Substitutions in a minibinder against a Parasutterella DUF1643 protein

The target is a DUF1643 domain-containing protein from Parasutterella.

Target sequence: MSDIKKSAEISPDGLYRYSLERTWDEDKPTVLFVCLNPSTADAVEDDATVRRMINFARQFGGGRLLVGNLFAFRSKNRNDLYTAKDPVGPENDEHLRRMIEAADIVIAAWGNYGSYLDRSSQFKETFKGYDIKCLALNQTGEPTHPLYVADGTKLQDL

Starting binder sequence: IEELFEKIGKELFELFKDEENVDLDMIGEKFEEYAESRPEYREYLASEEYEENKDYYDELIPKTVNEVAAEVEEYKAQ

In silico complex, binder last:
């Protein structure tokens, strides 16, 4: 059983989760996934999505997983995202920039709803010039959510 | 649980076989919607079997979704 260091950056009011980290080998590369919005995982518990991302990060030779989101607003129900006044979060792009610059591999994986409020397009423009990968592309051109991608899938350009 | 996933997979195939623009996210989101509507799935997620075998069972999700996607694509190619 390996010890995995777990942490998360949550806003003081609890409304936003800007980052999530899982580290199991500090001598190996850092893999960043940029997803749609925070899952139920937190500083202590993983869910199926985080476990899949850890598995992909290990597959790609990584020892550290970082998770960022297009929308940092925390909710138990994705529909709450659509009613939030500021679903992106005021500090989100600053956290995303730090994570992108810290990562050795950056994987976009936010799914079709990434186009909400033109956020996926805004993200691509904001971080133009960084080498951003994905596991798969949906017919919309948005990157596929990691939970639904098969093991052994190779990275491709976003 | 595997039997439940097979049942859901069949339902998803019937749902998507006539849809024009189908991708893994569309299938995956419906999979989760259908699974979460089932009491036996909710009971399973709370079970010791799931807790002790998470890696195996987490892998069944993409396997089921990708099998449905492949069946839909094959059906449409006929």
């Amino acid at each position: 059983m390996s010890d995995i260091k777990k942490s998360a950056e949550i806003s003081p009011d609890g409304l936003y989760r800007y980052s999530l980290e899982r580290t199991w080998d500090e001598d190996k590369p850092t893999v960043l996934f940029v997803c749609l919005n925070p899952s139920t995982a937190d500083a202590v518990e993983d869910d199926a999505t985080v476990r899949r991302m850890i598995n992909f990060a290990r597959q790609f030779g990584g020892g550290r997983l970082l998770v960022g989101n297009l929308f940092a607003f925390r909710s138990k129900n994705r529909n709450d995202l659509y009613t939030a006044k500021d679903p992106v979060g005021p500090e989100n792009d600053e956290h995303l920039r730090r994570m992108i610059e810290a990562a050795d591999i950056v994987i976009a994986a936010w799914g079709n709803y990434g186009s909400y409020l033109d956020r996926s397009s805004q993200f691509k423009e904001t971080f133009k010039g960084y080498d951003i990968k994905c596991l798969a592309l949906n017919q919309t051109g948005e990157p596929t959510h990691p939970l639904y991608v098969a093991d052994g899938t190779k990275l491709q350009d976003l | 649980i595997e039997e439940l996933f097979e049942k859901i997979g069949k339902e998803l195939f019937e749902l998507f076989k006539d849809e024009e623009n189908v991708d893994l996210d569309m299938i995956g989101e419906k999979f989760e919607e259908y699974a979460e509507s089932r009491p036996e799935y909710r009971e399973y997620l709370a079970s010791e079997e799931y807790e002790e075998n998470k890696d195996y069972y987490d892998e069944l999700i993409p396997k089921t979704v990708n099998e449905v996607a492949a069946e839909v694509e094959e059906y449409k190619a006929q």

All structures and binding effects described here are computed, not measured.

Trial 1. The starting binder, the initial reference, receives Val22→Tyr and Asp25→Thr. Loop residue Val22 grazes target Gln139, while Asp25, in helix 2, hydrogen-bonds to target Asn138 and the backbone of Asn112 and His145. The predicted effect is strongly negative, and the reference stands. The variant cannot be reliably placed on the target. Threonine may be a poor replacement for the hydrogen-bonding carboxylate, although the bulky tyrosine could also contribute.

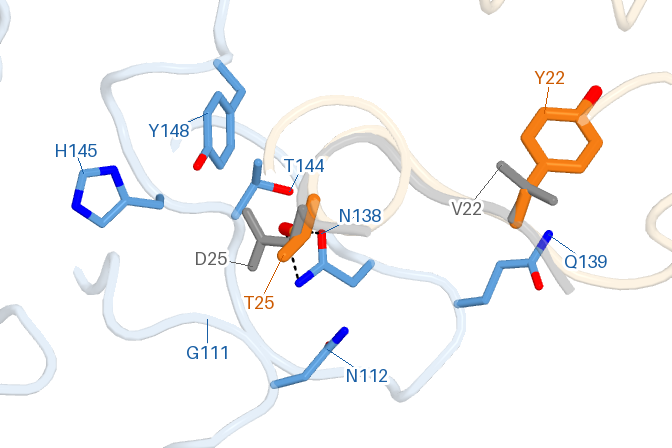
Asp25→Thr and Val22→Tyr near target Asn112, Gln139 and His145, with old side chains in gray, new ones in orange and target residues in blue. Dashes in these pictures mark polar contacts in a single prediction; the text goes by what most predictions agree on, which may be fewer bonds.

Trial 2. Lys54→Glu and Glu59→Ser alter helix 5, where Lys54 lies against target Arg51 and Glu59 sits near target Asp151. The modelled interaction gets stronger, and this design becomes the reference. Glu54 forms a salt bridge with Arg51, while Ser59 only brushes target Arg52 and Asp151. Relief of like-charge repulsion is a plausible reason, though the contributions cannot be separated.

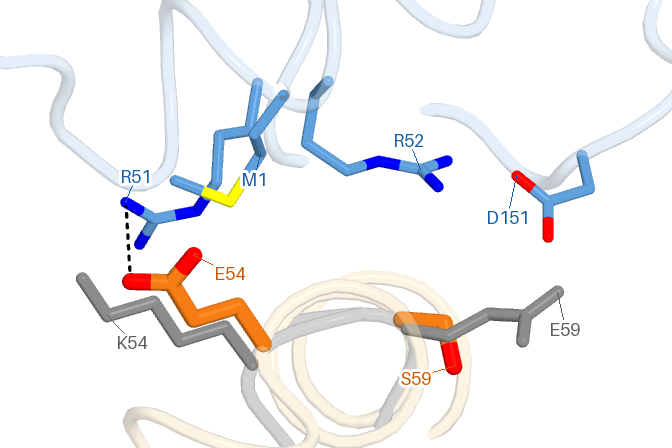
Lys54→Glu and Glu59→Ser with target Arg51, Arg52 and Asp151.

Trial 3. Asp25→Glu lengthens the side chain bonded to the target backbone, and Pro62→Arg replaces a helix 5 residue resting on target Tyr148 and Val149. The pair is computed to be highly unfavorable. Glu25 keeps the bonds to target Asn112 and Asn138 but loses that to His145, and Arg62 approaches target Arg52. Both the altered bonding geometry and the new repulsion probably carry a cost.

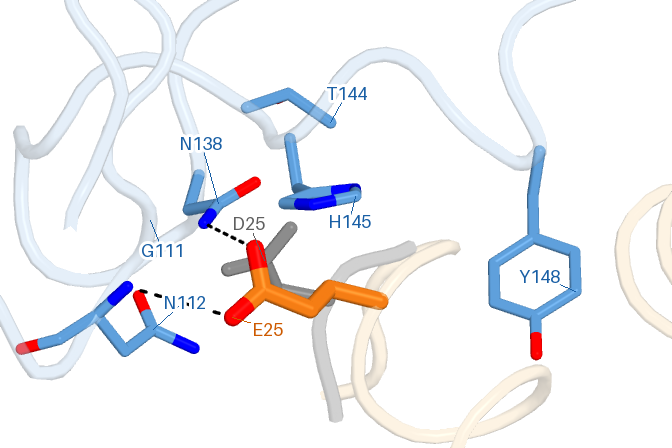
Asp25→Glu among target Asn112, Asn138 and His145.

Trial 4. Asp58→Tyr and Ile61→Trp put aromatic rings on helix 5. Asp58 contacts target Ala48 and forms a salt bridge with Arg51, while Ile61 leans on target Leu147. These substitutions are expected to hurt severely. No dependable binding geometry emerges, so the lost charge pair and crowding remain only possible causes.

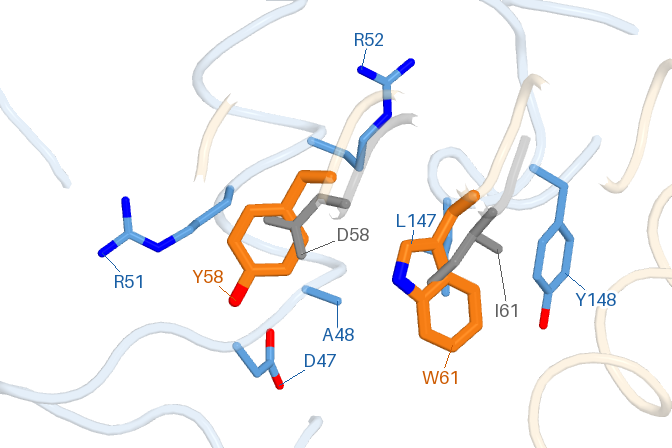
Asp58→Tyr and Ile61→Trp beside target Ala48, Arg51 and Leu147.

Trial 5. Asp23→Ile changes a loop residue lying against target Asn138, and Asn66→Thr changes a helix 5 residue hydrogen-bonded to the backbone of target Tyr148. The modelled interaction gets much weaker, and the binder's position becomes uncertain. Isoleucine may suit the polar surface poorly, and threonine may be too short to reach the backbone.

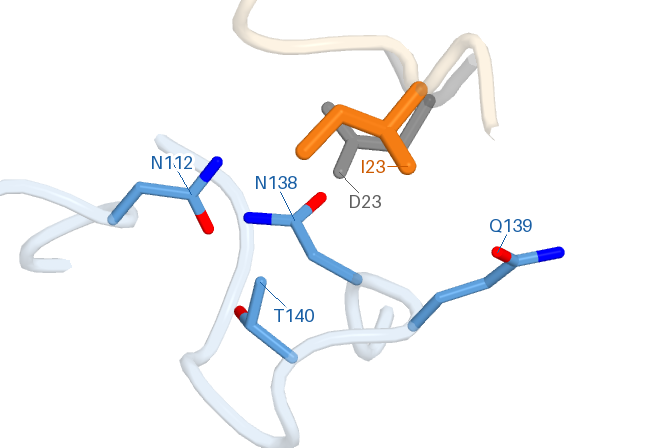
Asp23→Ile near target Asn112, Asn138 and Gln139.

Trial 6. Glu32→Leu and Glu36→Lys both fall in helix 2. Glu32 touches and hydrogen-bonds to target Tyr148, whereas Glu36 has no lasting partner. The predicted effect is positive, and both substitutions enter the reference. Leu32 lies against Tyr148, which now hydrogen-bonds to binder Glu29, and Lys36 remains unpaired. Leucine plausibly suits the aromatic ring better, but a longer-range effect of the changed charge is also possible.

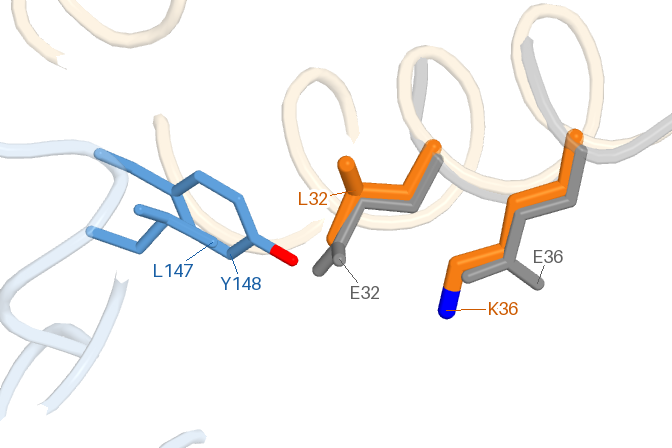
Glu32→Leu and Glu36→Lys with target Leu147 and Tyr148.

Trial 7. Asp55→Asn neutralizes a helix 5 residue hydrogen-bonded to target Asn55, and Pro62→Ala trims the side chain on target Tyr148 and Val149. The combination is computed to be unfavorable. The hydrogen bond at position 55 disappears, and Ala62 retains only Tyr148. Binder Ser59 gains bonds to target Arg52 and Asp151, but binder Glu29, Ile61 and Val65 lose contacts with target Leu147 or Tyr148. These losses may outweigh the gains.

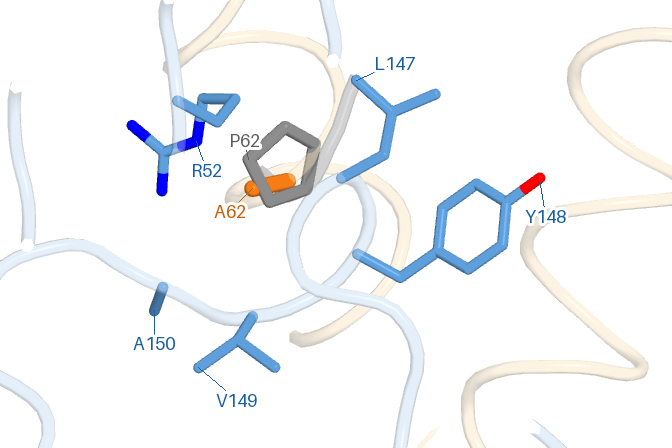
Pro62→Ala beside target Tyr148 and Val149.

Trial 8. Gly28→Phe adds a ring where helix 2 skims target Tyr148, and Asp58→Trp replaces a salt-bridge partner of target Arg51. The predicted effect is large and negative. With no trustworthy model of the complex, the cause is uncertain: there may be no room at position 28, and tryptophan cannot supply the negative charge.

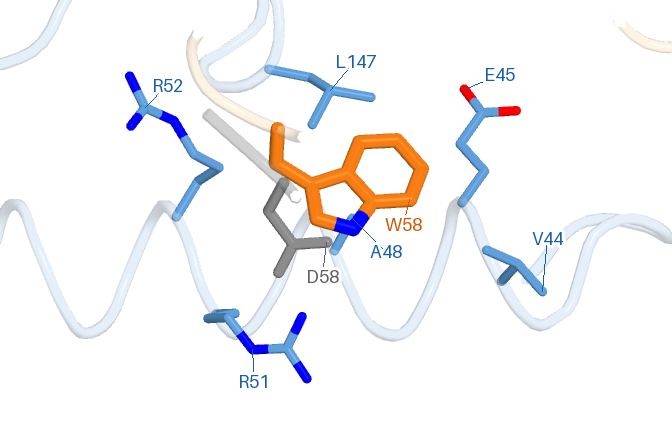
Asp58→Trp near target Ala48, Arg51 and Arg52.

Trial 9. Glu54→Lys and Asp55→Tyr replace the residues that form a salt bridge with target Arg51 and a hydrogen bond with target Asn55, respectively. Predicted binding is essentially unchanged, and the reference is kept. Both bonds are lost, and Lys54 and Tyr55 each lie against Arg51. Tyrosine packing may offset the restored repulsion, or the charge at position 54 may matter little on its own.

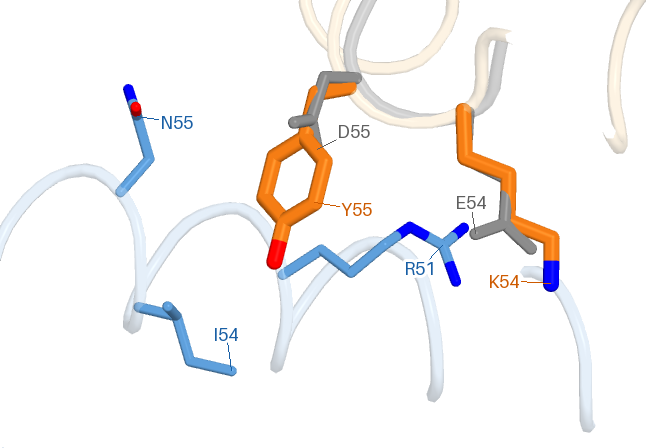
Asp55→Tyr and Glu54→Lys with target Arg51 and Asn55.

Trial 10. Asp25→Ala and Glu29→Ile make helix 2 less polar. Asp25 bonds to the target backbone at Asn112 and His145, while Glu29 pairs with target Arg78 and hydrogen-bonds to Tyr148. The change is expected to hurt greatly, and the prediction settles on no clear arrangement. A likely reason is that neither new side chain can make these polar contacts.

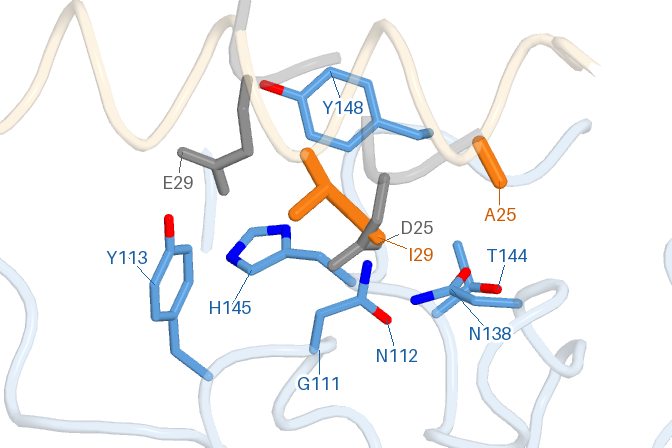
Asp25→Ala and Glu29→Ile near target Asn112, His145 and Tyr148.

Trial 11. Gly28→Phe, next to target Tyr148, is now combined with Asp55→His, at the residue bonded to target Asn55. The modelled interaction becomes far weaker, with no reliable placement of the binder. Since both designs containing Phe28 fare this way, crowding near Tyr148 is a reasonable inference, although neither isolates it.

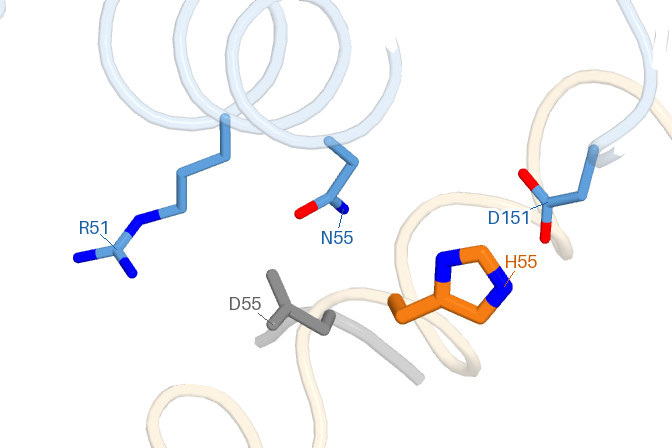
Asp55→His with target Arg51, Asn55 and Asp151.

Trial 12. Leu24→Gln and Asp25→Phe change neighbors in helix 2, the first resting on target Thr144 and the second bonded to the target backbone. The outcome is computed to be unfavorable. Gln24 hydrogen-bonds to the backbone of target Tyr148, and Phe25 spreads over target Gly111, Asn112, Tyr113, Asn138, His145 and Tyr148. Binder Lys36 also gains a salt bridge with target Glu45. The new contacts may partly repay the lost aspartate bonds, as the decline is smaller than in the earlier trials at position 25.

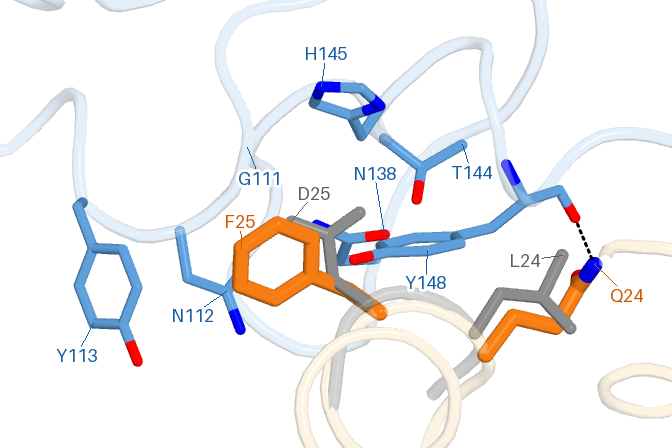
Asp25→Phe and Leu24→Gln among target Asn112, Tyr113, Thr144 and Tyr148.

Trial 13. Glu54→Lys reverses the charge paired with target Arg51, while Pro62→Ala removes the ring touching target Tyr148 and Val149. The predicted effect is negative. Lys54 puts a like charge beside Arg51, and Ala62 loses Val149. Binder Ser59 again gains hydrogen bonds, but binder Glu29, Asp55 and Ile61 lose contacts. Unlike in trial 9, there is no Tyr55 that might compensate, though either substitution could be responsible.

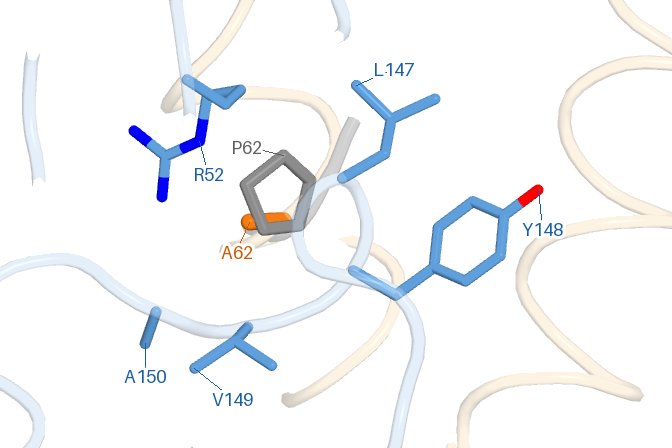
Pro62→Ala with target Leu147, Tyr148 and Val149.

Trial 14. Glu54→Tyr and Pro62→Leu place larger side chains at the same sites, facing target Arg51 and target Tyr148 and Val149. The modelled interaction weakens sharply. Tyr54 touches Arg51 without a salt bridge, and Leu62 extends its contacts to target Ala150. Binder Leu24, Leu32 and Asp55 all lose their partners, suggesting that the added bulk shifts the binder on the target.

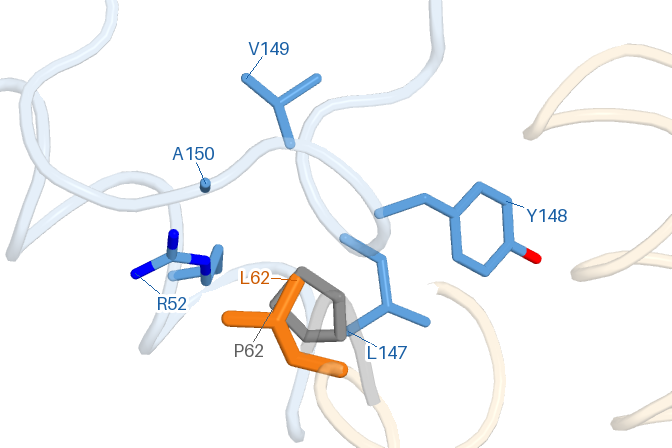
Pro62→Leu beside target Tyr148, Val149 and Ala150.

Trial 15. Val22→Asn and Asp23→Gln alter the loop before helix 2. The Val22 backbone hydrogen-bonds to target Gln139, while Asp23 bonds to that residue's backbone and touches target Asn138. The pair is expected to hurt substantially. Both new residues still bond to Gln139, although binder Glu29 loses its bond to target Tyr148. These modest contact changes do not explain so large an effect.

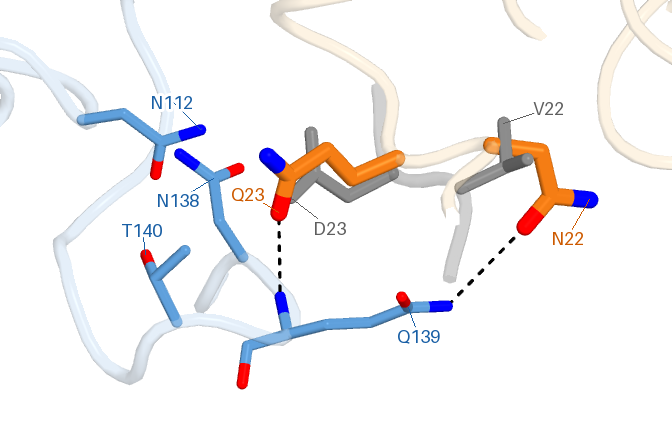
Asp23→Gln and Val22→Asn near target Asn138 and Gln139.

Trial 16. Leu24→Asp and Asn66→Asp introduce acids where the binder meets target Thr144 and the backbone of target Tyr148. The result is computed to be very unfavorable. Both aspartates make only glancing contact, and binder Asp25 and Val65 lose packing on Thr144 and Tyr148, respectively. Aspartate lacks leucine's nonpolar surface and asparagine's hydrogen-bond donor, which probably accounts for the decline.

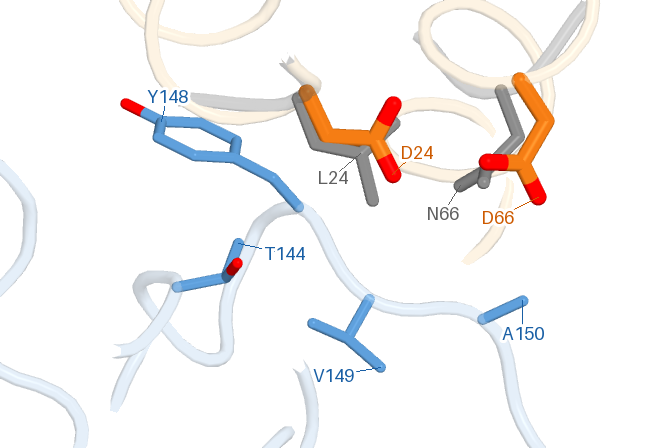
Leu24→Asp and Asn66→Asp with target Thr144, Tyr148 and Ala150.

Trial 17. Leu24→Val and Asp25→Ala shorten the side chains that reach target Thr144 and the target backbone at Asn112 and His145. A strongly negative effect is predicted. Val24 and Ala25 hardly meet the target, and binder Asp23, Glu29 and Val65 also lose contacts. The smaller residues seem unable to hold this end of helix 2 in place.

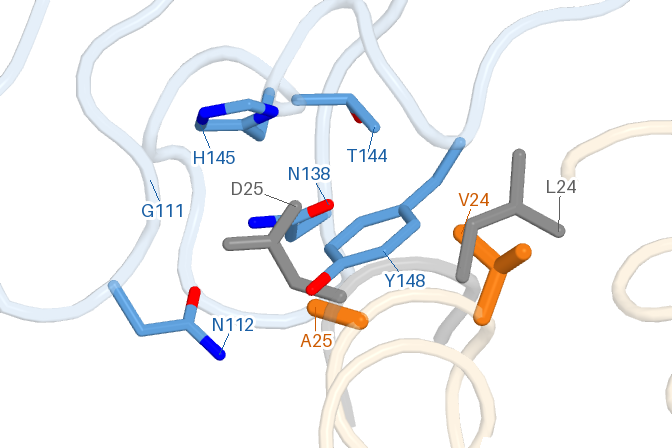
Asp25→Ala and Leu24→Val near target Asn112, Thr144 and His145.

Trial 18. Leu24→Glu and Asn66→Trp again change the residues that contact target Thr144 and the backbone of target Tyr148. The modelled interaction gets much weaker. Glu24 only grazes Tyr148, Trp66 finds no stable partner, and binder Asp25 loses contact with Thr144. As in trial 16, the likely cause is the loss of nonpolar packing together with a backbone hydrogen bond.

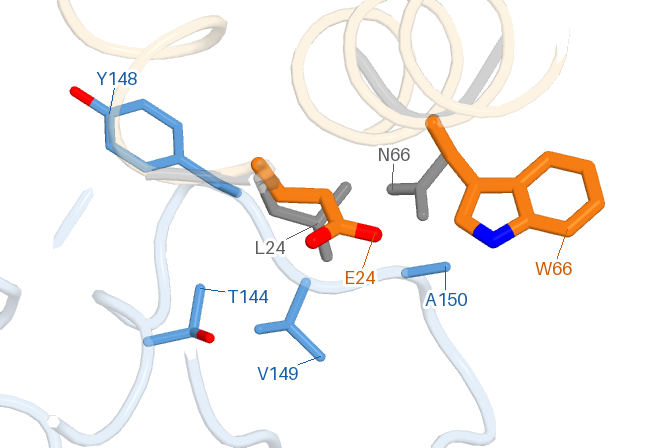
Asn66→Trp and Leu24→Glu with target Thr144 and Tyr148.

Trial 19. Tyr57→His changes a residue with no persistent target contact, and Pro62→Ala shrinks the one on target Tyr148 and Val149. Together they are expected to help, and both are carried forward. His57 lightly touches target Arg51, and Ala62 keeps Tyr148. Binder Glu29 loses its hydrogen bond to Tyr148, but binder Lys36 gains salt bridges with target Asp42 and Glu45, and binder Leu32 reaches Glu45. A small repositioning that engages this acidic patch may explain the gain. Pro62→Ala also appears in two unfavorable trials, so its effect cannot be judged apart from the accompanying substitution.

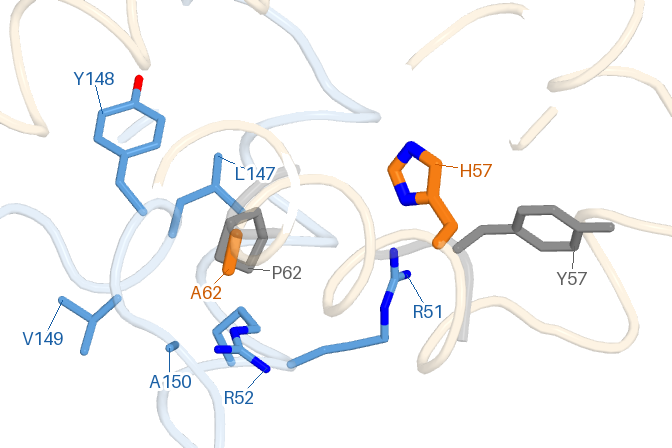
Pro62→Ala and Tyr57→His near target Arg51, Tyr148 and Val149.

The design from trial 19 is the best overall and is predicted to bind far better than the starting binder. It carries Glu32→Leu, Glu36→Lys, Lys54→Glu, Tyr57→His, Glu59→Ser and Pro62→Ala.

Final binder sequence: IEELFEKIGKELFELFKDEENVDLDMIGEKFLEYAKSRPEYREYLASEEYEENEDYHDSLIAKTVNEVAAEVEEYKAQ

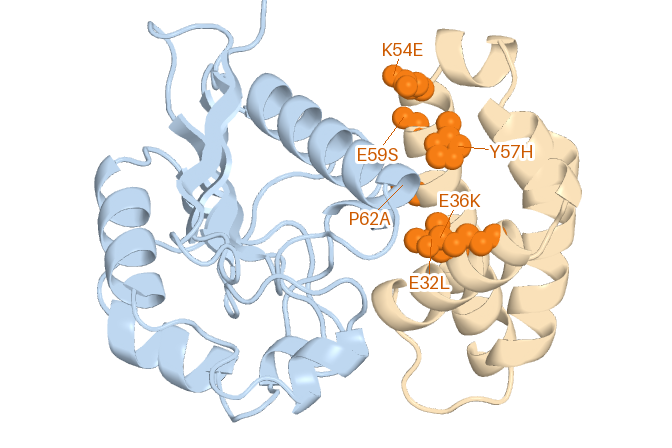
The final complex, with the target in pale blue, the binder in pale orange and side chains that differ from the start as orange spheres.

The predictions favor a binder that surrounds target Tyr148 and hydrogen-bonds to the nearby backbone, although paired substitutions make each single-position preference an inference. Binder Asp25 supplies a short carboxylate for target Asn112, Asn138 and His145, flanked by a nonpolar Leu24 on target Thr144 and a polar Asp23 by target Asn138 and Gln139. Binder Glu29, Leu32, Ala62 and Val65 enclose Tyr148, and binder Asn66 offers an amide to its backbone.

Around this core, the predictions favor complementary charge: acids at binder positions 58 and, less decisively, 54 for target Arg51, an acid at 29 for target Arg78, lysine at 36 for target Asp42 and Glu45, and a small neutral polar residue at 59 beside target Asp151. They disfavor designs that replace binder Asp23, Asp25 or Asn66, put an acid at 24, add aromatic bulk at 28, 58 or 61, or place a large side chain at 62.